# Fitting an antibody to the charged loops of an ASCH domain

Charged loops pose a chemical problem for a binder: their side chains are already well solvated, and covering them costs energy unless new partners replace the water. The target here, an ASCH domain-containing protein from Cytophagales, presented an acidic loop, several basic residues and a patch of tyrosine, isoleucine and proline. The binder was an antibody Fv. All structures and effects on binding were computational judgments rather than measurements.

Target sequence: MATNKNRVKKYIAESINLEDIYYESILSKTKTTTIRIGYVIFNDITTNLTFNSKPTIKAIIKKLDYSKTFRALDKNDAVNDGYESVDKLKNDLKKYYPDIEDDSPLTIITFLPL

Starting Fv: VH: QVQLTESGPGLVAPSQSLSITCTVSGFSLNYSRVHWVRQPPGKGLEWLVVIKWDDDKFYNSALKSRLSISKDNSKSQVFLKMNSLQTDDTAMYYCARGDSMAYWGQGTTLTVSS VL: DIELTQSPATLSVTPGDSVSLSCRASQSIGDELHWYQQKSHESPRLLIKYATELLSGIPSRFSGSGSGTDFTLSINSVETEDFGMYFCQQSKSEIRTFGGGTKLEIK

Predicted complex (target, then binder):
């Protein structure tokens, strides 16, 4: 990203690590996103979705959305992430990021399994 | 555990500058807003300035010409400077974290007196 | 800047009374209004965020209501520990402002 001089510190991800419980929903494409705190980038248009006890899934990174904060997550964000409600999504995010606040910046990563 | 701790000079002469530091722990300045707020003895709360995770800064309109803020993410510190101090700048100075300011330091007292 | 006007300036009550504190914004701020309690010699304590969201650990006798320009903090059956200062604060703008405060004191 040679041209964006106002960017904050970005985190280069080598892969996307996910809980085993999401494996089936990713394969069935009911979960098409994952959400990270801060600003995450990838060096390639493909990456590996990795699990503890499930096979690795190769995926295309379709979109990196930096426009949302934690409070701004809505029903569509929750559905795309494989959740029934925003509350359930937010509760799980708090487990992974105990210091998350309403205005914490997020990266919403849209992926497509190959 | 989120913690904020202010430190400053305590006593300063009129016309001099204030420099105070907010040291934080339990959260990252890469993802958080930090505010400075002051309270003169027996008076209300006056918001001074915020620094955001992307280094954007917003200032109290009446005090903007005298205020500056910066941070050092690696030291987990936020710095407030105020120039041209007068006796009515005597106050408790707090730093606070978040959009809704859920976490506050204990404050540090500044007395401006000859 | 968005101005917040708190009323009344002082509220004198007997423990057990129910009270309402007002905060009015000079322009619509949606739900971006937060309520704080401050006891003598202490840092402010956030009670309610985003007009109605009670923080964990705050007694259920506290509640918030309103949107747009008119906001209310209610205390049902005031207890002796509730006496002190109450401030509202808006986050609609990155340039934040506090209300002038309401002092809740024993009658």
């Amino acid at each position: 990203m040679a041209t964006n001089k106002n960017r904050v510190k970005k985190y280069i991800a080598e892969s996307i690590n996910l809980e085993d419980i999401y494996y089936e929903s990713i394969l069935s494409k009911t979960k098409t996103t994952t959400i990270r705190i801060g600003y995450v980038i990838f060096n390639d248009i493909t990456t590996n979705l990795t699990f503890n006890s499930k096979p690795t899934i190769k995926a295309i990174i379709k979109k990196l959305d930096y426009s949302k904060t934690f409070r701004a997550l809505d029903k569509n964000d929750a559905v795309n992430d494989g959740y029934e409600s925003v509350d359930k999504l937010k509760n799980d995010l708090k487990k992974y990021y105990p210091d998350i606040e309403d205005d914490s910046p997020l990266t919403i990563i849209t992926f497509l399994p190959l | 555990q989120v913690q904020l701790t202010e430190s400053g000079p305590g006593l300063v002469a009129p016309s001099q500058s204030l420099s105070i530091t907010c040291t934080v722990s339990g959260f990252s300045l890469n993802y958080s807003r930090v505010h400075w707020v002051r309270q003169p003895p027996g008076k209300g709360l006056e918001w001074l300035v915020v620094i955001k995770w992307d280094d954007d800064k917003f200032y109290n309109s009446a005090l903007k010409s005298r205020l500056s803020i910066s941070k050092d993410n690696s030291k987990s510190q936020v710095f407030l400077k105020m120039n041209s101090l007068q006796t009515d700048d005597t106050a408790m100075y707090y730093c606070a974290r978040g959009d809704s300011m859920a976490y506050w330091g204990q404050g540090t007292t500044l007395t401006v007196s000859s | 800047d968005i101005e917040l006007t708190q009323s009344p300036a002082t509220l004198s009550v007997t423990p057990g009374d129910s009270v309402s504190l007002s905060c009015r914004a000079s322009q619509s701020i949606g739900d971006e209004l937060h309520w704080y309690q401050q006891k003598s010699h202490e840092s402010p304590r956030l009670l309610i965020k985003y007009a109605t969201e009670l923080l964990s650990g705050i007694p259920s006798r506290f509640s918030g209501s309103g949107s747009g320009t008119d906001f209310t903090l209610s205390i049902n059956s005031v207890e002796t520990e509730d006496f002190g200062m109450y401030f509202c604060q808006q986050s609609k703008s990155e340039i934040r402002t506090f209300g002038g405060g309401t002092k809740l004191e024993i009658k």

HC and LC mark residues of the binder's heavy and light chains, numbered sequentially along each. Every step was compared with the parent sequence, the best design up to that point.

## The light-chain loops and their heavy-chain neighbours

Step 1 tested LC D31Q/Y50Q, which I'd call a heavy loser for predicted binding. LC Asp31 had formed a salt bridge with target Arg71, while LC Tyr50 lay against target Arg71 and Asp102. The variant could not be placed reliably on the target. Glutamine supplies neither a charge nor a ring, and either loss could have mattered.

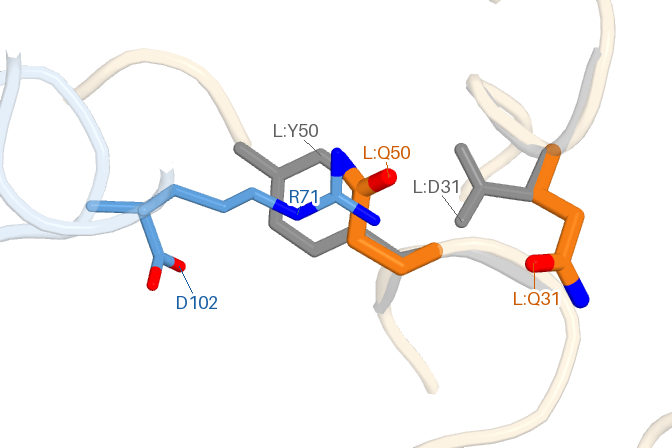
LC D31Q/Y50Q overlaid on the parent pose near target Arg71 and Asp102, with old side chains gray, new ones orange and target residues blue. These views use one predicted model apiece and draw its polar contacts as dashes; the text follows the consensus of the predictions, so the two can differ.

In step 2, the sequence containing HC F27Y/LC D31P was predicted to bind far more loosely. HC Phe27 had rested against target Asp99. No dependable complex emerged, but proline necessarily removed the charge facing target Arg71 and may also have distorted the loop.

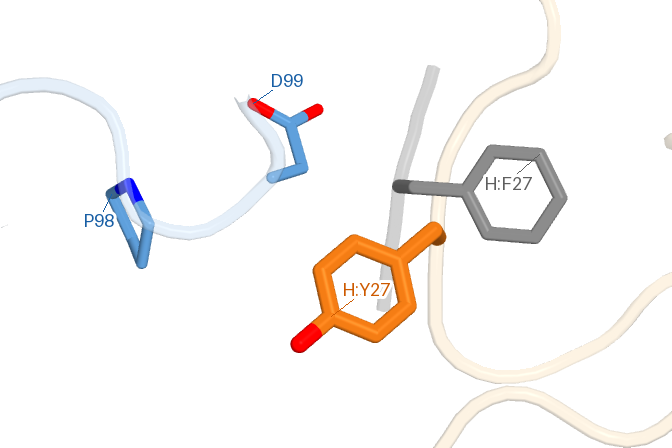
HC F27Y beside target Pro98 and Asp99.

Step 3, HC D54K/G98V, appeared to compromise modelled binding severely. HC Asp54 had only grazed target Val8, and HC Gly98 target Asp103. These faint contacts did not explain the result, and the variant's position was uncertain.

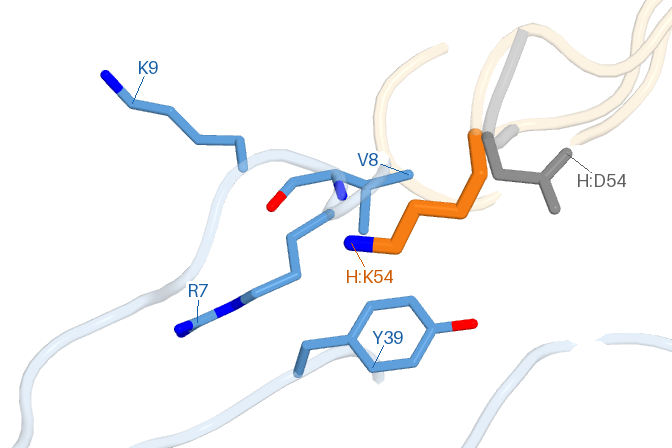
HC D54K overlaid on the parent pose near target Arg7, Val8, Lys9 and Tyr39.

Step 4, HC D54Y/LC E32V, was a predicted loser by a wide margin. The original acids had scarcely reached target Val8 and Arg71, respectively, and the new contacts could not be assigned. Longer-range attraction to the target's basic residues may have been lost.

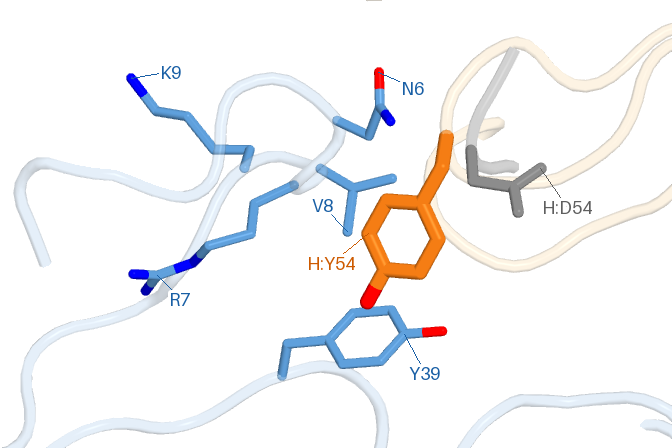
HC D54Y overlaid on the parent pose near target Arg7, Val8, Lys9 and Tyr39.

With HC W53A/LC E53W in step 5, the Fv was expected to bind much more loosely. HC Trp53 had hydrogen-bonded to target Tyr39 and covered target Tyr39, Asp103 and Pro105, whereas LC Glu53 only brushed target Arg71. No trustworthy arrangement was found. Removing the broad indole seemed the likelier cause, although the paired changes could not be separated.

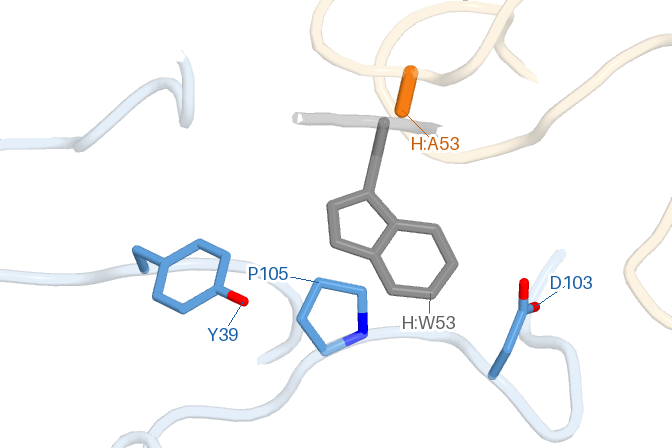
HC W53A beside target Tyr39, Asp103 and Pro105.

## The acidic loop and its surroundings

Step 6, HC R33K/Y103R, appeared to boost computed binding. HC Lys33 kept the arginine's salt bridge to target Asp103, while HC Arg103 gave up the tyrosine's contact with target Glu101. Nearby, HC Tyr31 left target Gly38 and gained a hydrogen bond to target Asp99, suggesting a small resettling against the acidic loop. The added positive charge may also have suited that loop. Both changes entered the parent sequence.

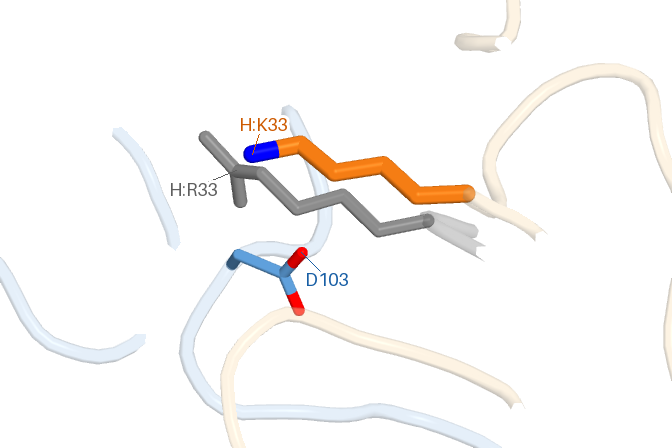
HC R33K beside target Asp103.

Step 7 introduced HC V34I/LC G30S, a winner for predicted binding. Neither position held a consistent contact before or after, although HC Tyr31 now also pressed against target Asp99. The benefit was presumably indirect, perhaps through loop shape. Both changes were carried forward.

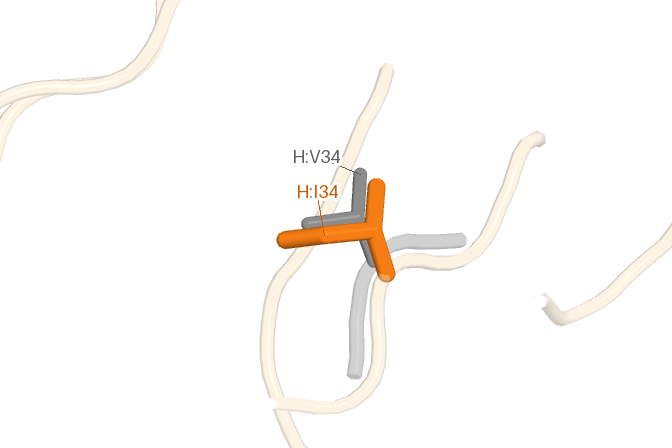
HC V34I, with no target residue near enough to be drawn.

In step 8, the sequence containing HC N30D/LC Y50W was predicted to bind more tightly. HC Asn30 had by then rested only on target Lys9; aspartate kept that contact and added packing and a hydrogen bond with target Tyr11. LC Trp50 preserved the tyrosine's contacts with target Arg71 and Asp102 and added a hydrogen bond to the latter. A carboxylate is a good acceptor and an indole NH a donor, so either change could have helped. Both were retained.

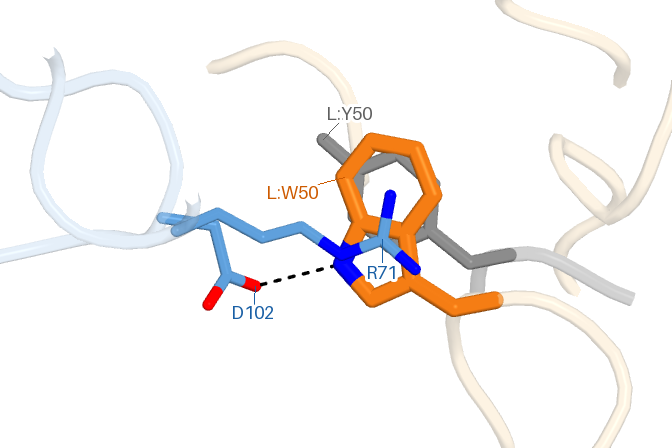
LC Y50W beside target Arg71 and Asp102.

## The aromatic contacts around target Pro105

Step 9, HC Y31G/G98H, appeared to weaken modelled binding greatly. HC Tyr31 had lain against target Ile37 and Pro105 and hydrogen-bonded to target Asp99, while HC Gly98 skimmed target Glu101 and Asp103. The variant had no reliable placement. Glycine may have loosened one loop, or histidine crowded the other.

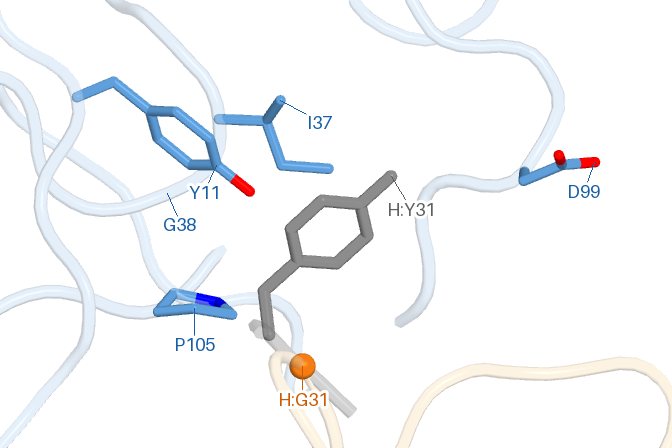
HC Y31G near target Tyr11, Ile37, Asp99 and Pro105.

I'd call step 10, HC Y31A/W53F, a major loser for predicted binding. HC Ala31 still touched target Ile37 and Pro105, and HC Phe53 still covered target Tyr39 and Pro105. Neither side chain could form the earlier hydrogen bonds to target Asp99 and Tyr39, so the surviving packing was apparently insufficient. HC Asp54 also settled against target Val8, while HC Asp30 stopped packing against target Tyr11.

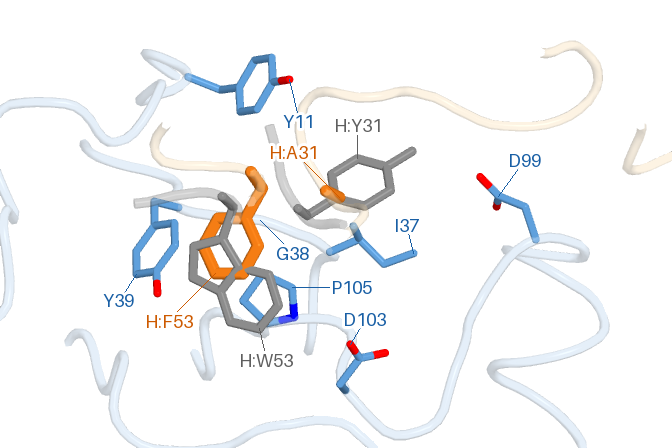
HC Y31A/W53F near target Ile37, Tyr39, Asp99 and Pro105.

The sequence with HC W53Y/R103L, step 11, was computed to bind far more loosely. HC Tyr53 retained contact with target Tyr39 and Pro105 but lacked the tryptophan's hydrogen bond. HC Leu103 lost a marginal contact with target Glu101, and HC Asp30 again lost its packing against target Tyr11. The smaller ring, the missing positive charge or both could have been responsible.

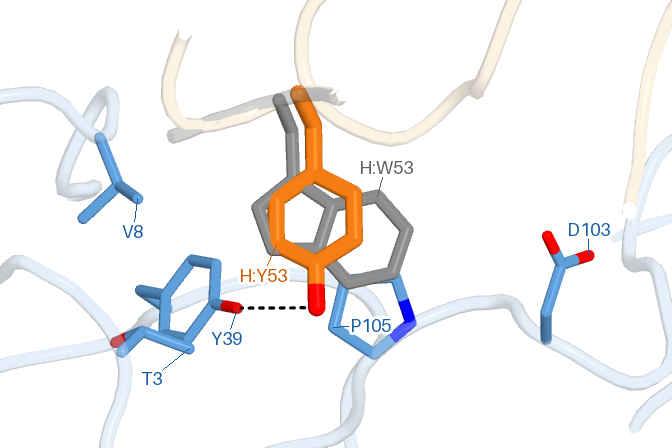
HC W53Y near target Val8, Tyr39, Asp103 and Pro105.

Step 12, HC F27K/W53Y, appeared to compromise predicted binding badly. HC Lys27 exchanged packing against target Asp99 for a hydrogen bond to its backbone and a salt bridge with target Glu101. HC Tyr53 did hydrogen-bond to target Tyr39 this time, but touched target Val8 in place of Pro105. HC Asp30 left target Tyr11 for a salt bridge with target Lys9, and HC Tyr31 traded target Ile37 for target Tyr39 and the Lys9 backbone. The new polar contacts apparently did not repay the altered fit.

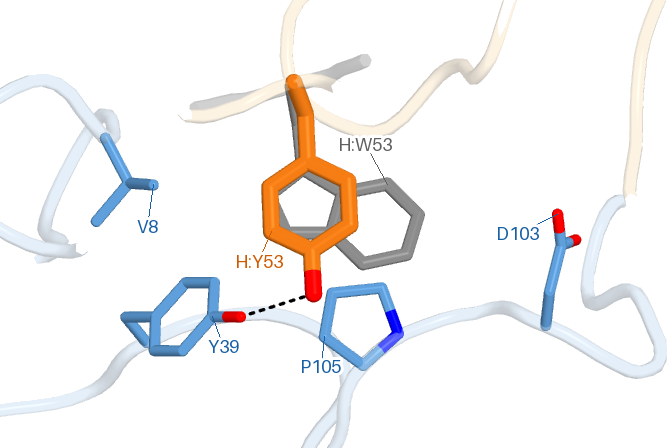
HC W53Y beside target Val8, Tyr39, Asp103 and Pro105.

## The heavy-chain loops between target Tyr11 and Asp103

Step 13, HC G26Y/D30F, was a loser for computed binding. HC Tyr26, like the glycine, hardly reached target Asp99. HC Phe30 stayed against target Lys9 but lost the packing and hydrogen bond with target Tyr11, consistent with a preference for a small polar acceptor there.

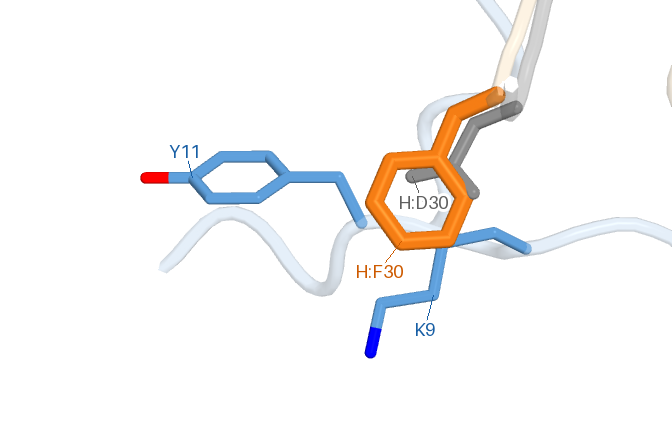
HC D30F beside target Lys9 and Tyr11.

In step 14, the sequence containing HC Y31T/R103K was predicted to bind about as tightly as the parent sequence, which stayed in place. HC Thr31 kept contact with target Pro105 but lost target Ile37 and the hydrogen bond to target Asp99. HC Lys103 preserved the charge without a lasting contact, and HC Asp30 no longer packed against target Tyr11. These losses seemed tolerable here, which cautioned against blaming them alone for earlier outcomes.

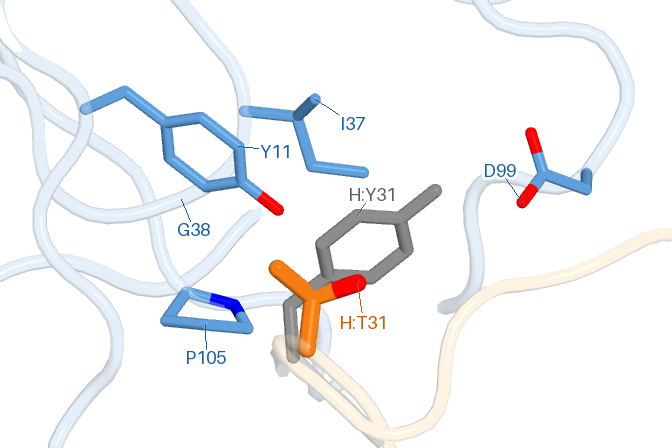
HC Y31T near target Tyr11, Ile37, Asp99 and Pro105.

Step 15, HC D56N/D99S, appeared to reduce modelled binding sharply. HC Ser99 relieved a close approach of like charges and added a hydrogen bond to target Asp103. However, HC Asn56 lost the salt bridge to target Arg7 and merely grazed target Thr3. HC Asp30 also let go of target Tyr11, and HC Tyr31 lost its hydrogen bond to target Asp99. Together, these losses probably outweighed any local relief.

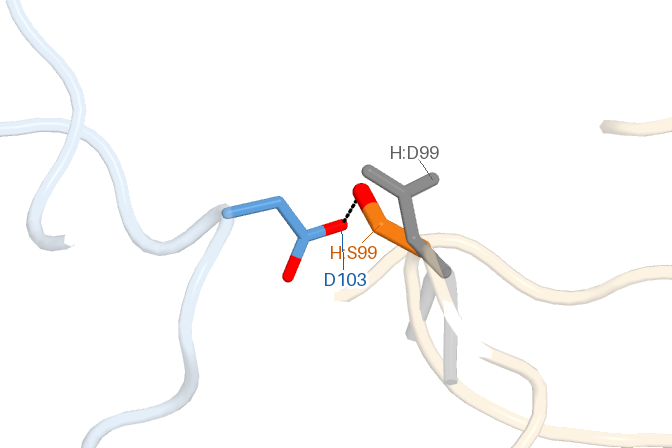
HC D99S beside target Asp103.

## The whole interface

The best design came from step 8 and was predicted to bind far better than the start, with a confidently modelled interface. It carried HC N30D/R33K/V34I/Y103R and LC G30S/Y50W.

Final Fv: VH: QVQLTESGPGLVAPSQSLSITCTVSGFSLDYSKIHWVRQPPGKGLEWLVVIKWDDDKFYNSALKSRLSISKDNSKSQVFLKMNSLQTDDTAMYYCARGDSMARWGQGTTLTVSS VL: DIELTQSPATLSVTPGDSVSLSCRASQSISDELHWYQQKSHESPRLLIKWATELLSGIPSRFSGSGSGTDFTLSINSVETEDFGMYFCQQSKSEIRTFGGGTKLEIK

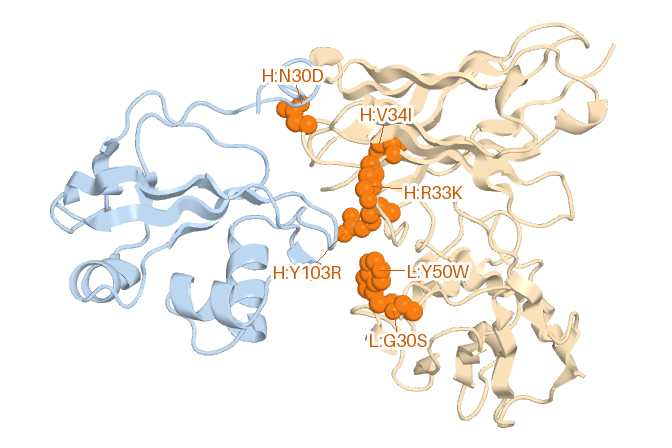
The final complex, with the target pale blue, the binder pale orange and side chains that differ from the start as orange spheres.

Because changes came in pairs, preferences at single positions remained inferences. The predictions favored tryptophans that combined packing with a hydrogen bond: HC Trp53 at target Tyr39 and Pro105, and LC Trp50 at target Arg71 and Asp102. They also favored an acceptor, HC Asp30, facing target Tyr11. HC Phe27 supplied a nonpolar ring against target Asp99, and HC position 31 accommodated tyrosine or threonine against target Pro105.

Around these contacts, the favored design matched charges locally. HC Lys33, HC Arg97 and LC Lys49 met target Asp103, Glu101 and Asp102, respectively, while HC Asp56 and LC Asp31 met target Arg7 and Arg71. The predictions argued against shrinking HC Trp53, reducing HC Tyr31 to glycine or alanine, enlarging HC Gly98, replacing HC Phe27, or removing the acids at HC positions 30, 54 and 56 and LC position 31.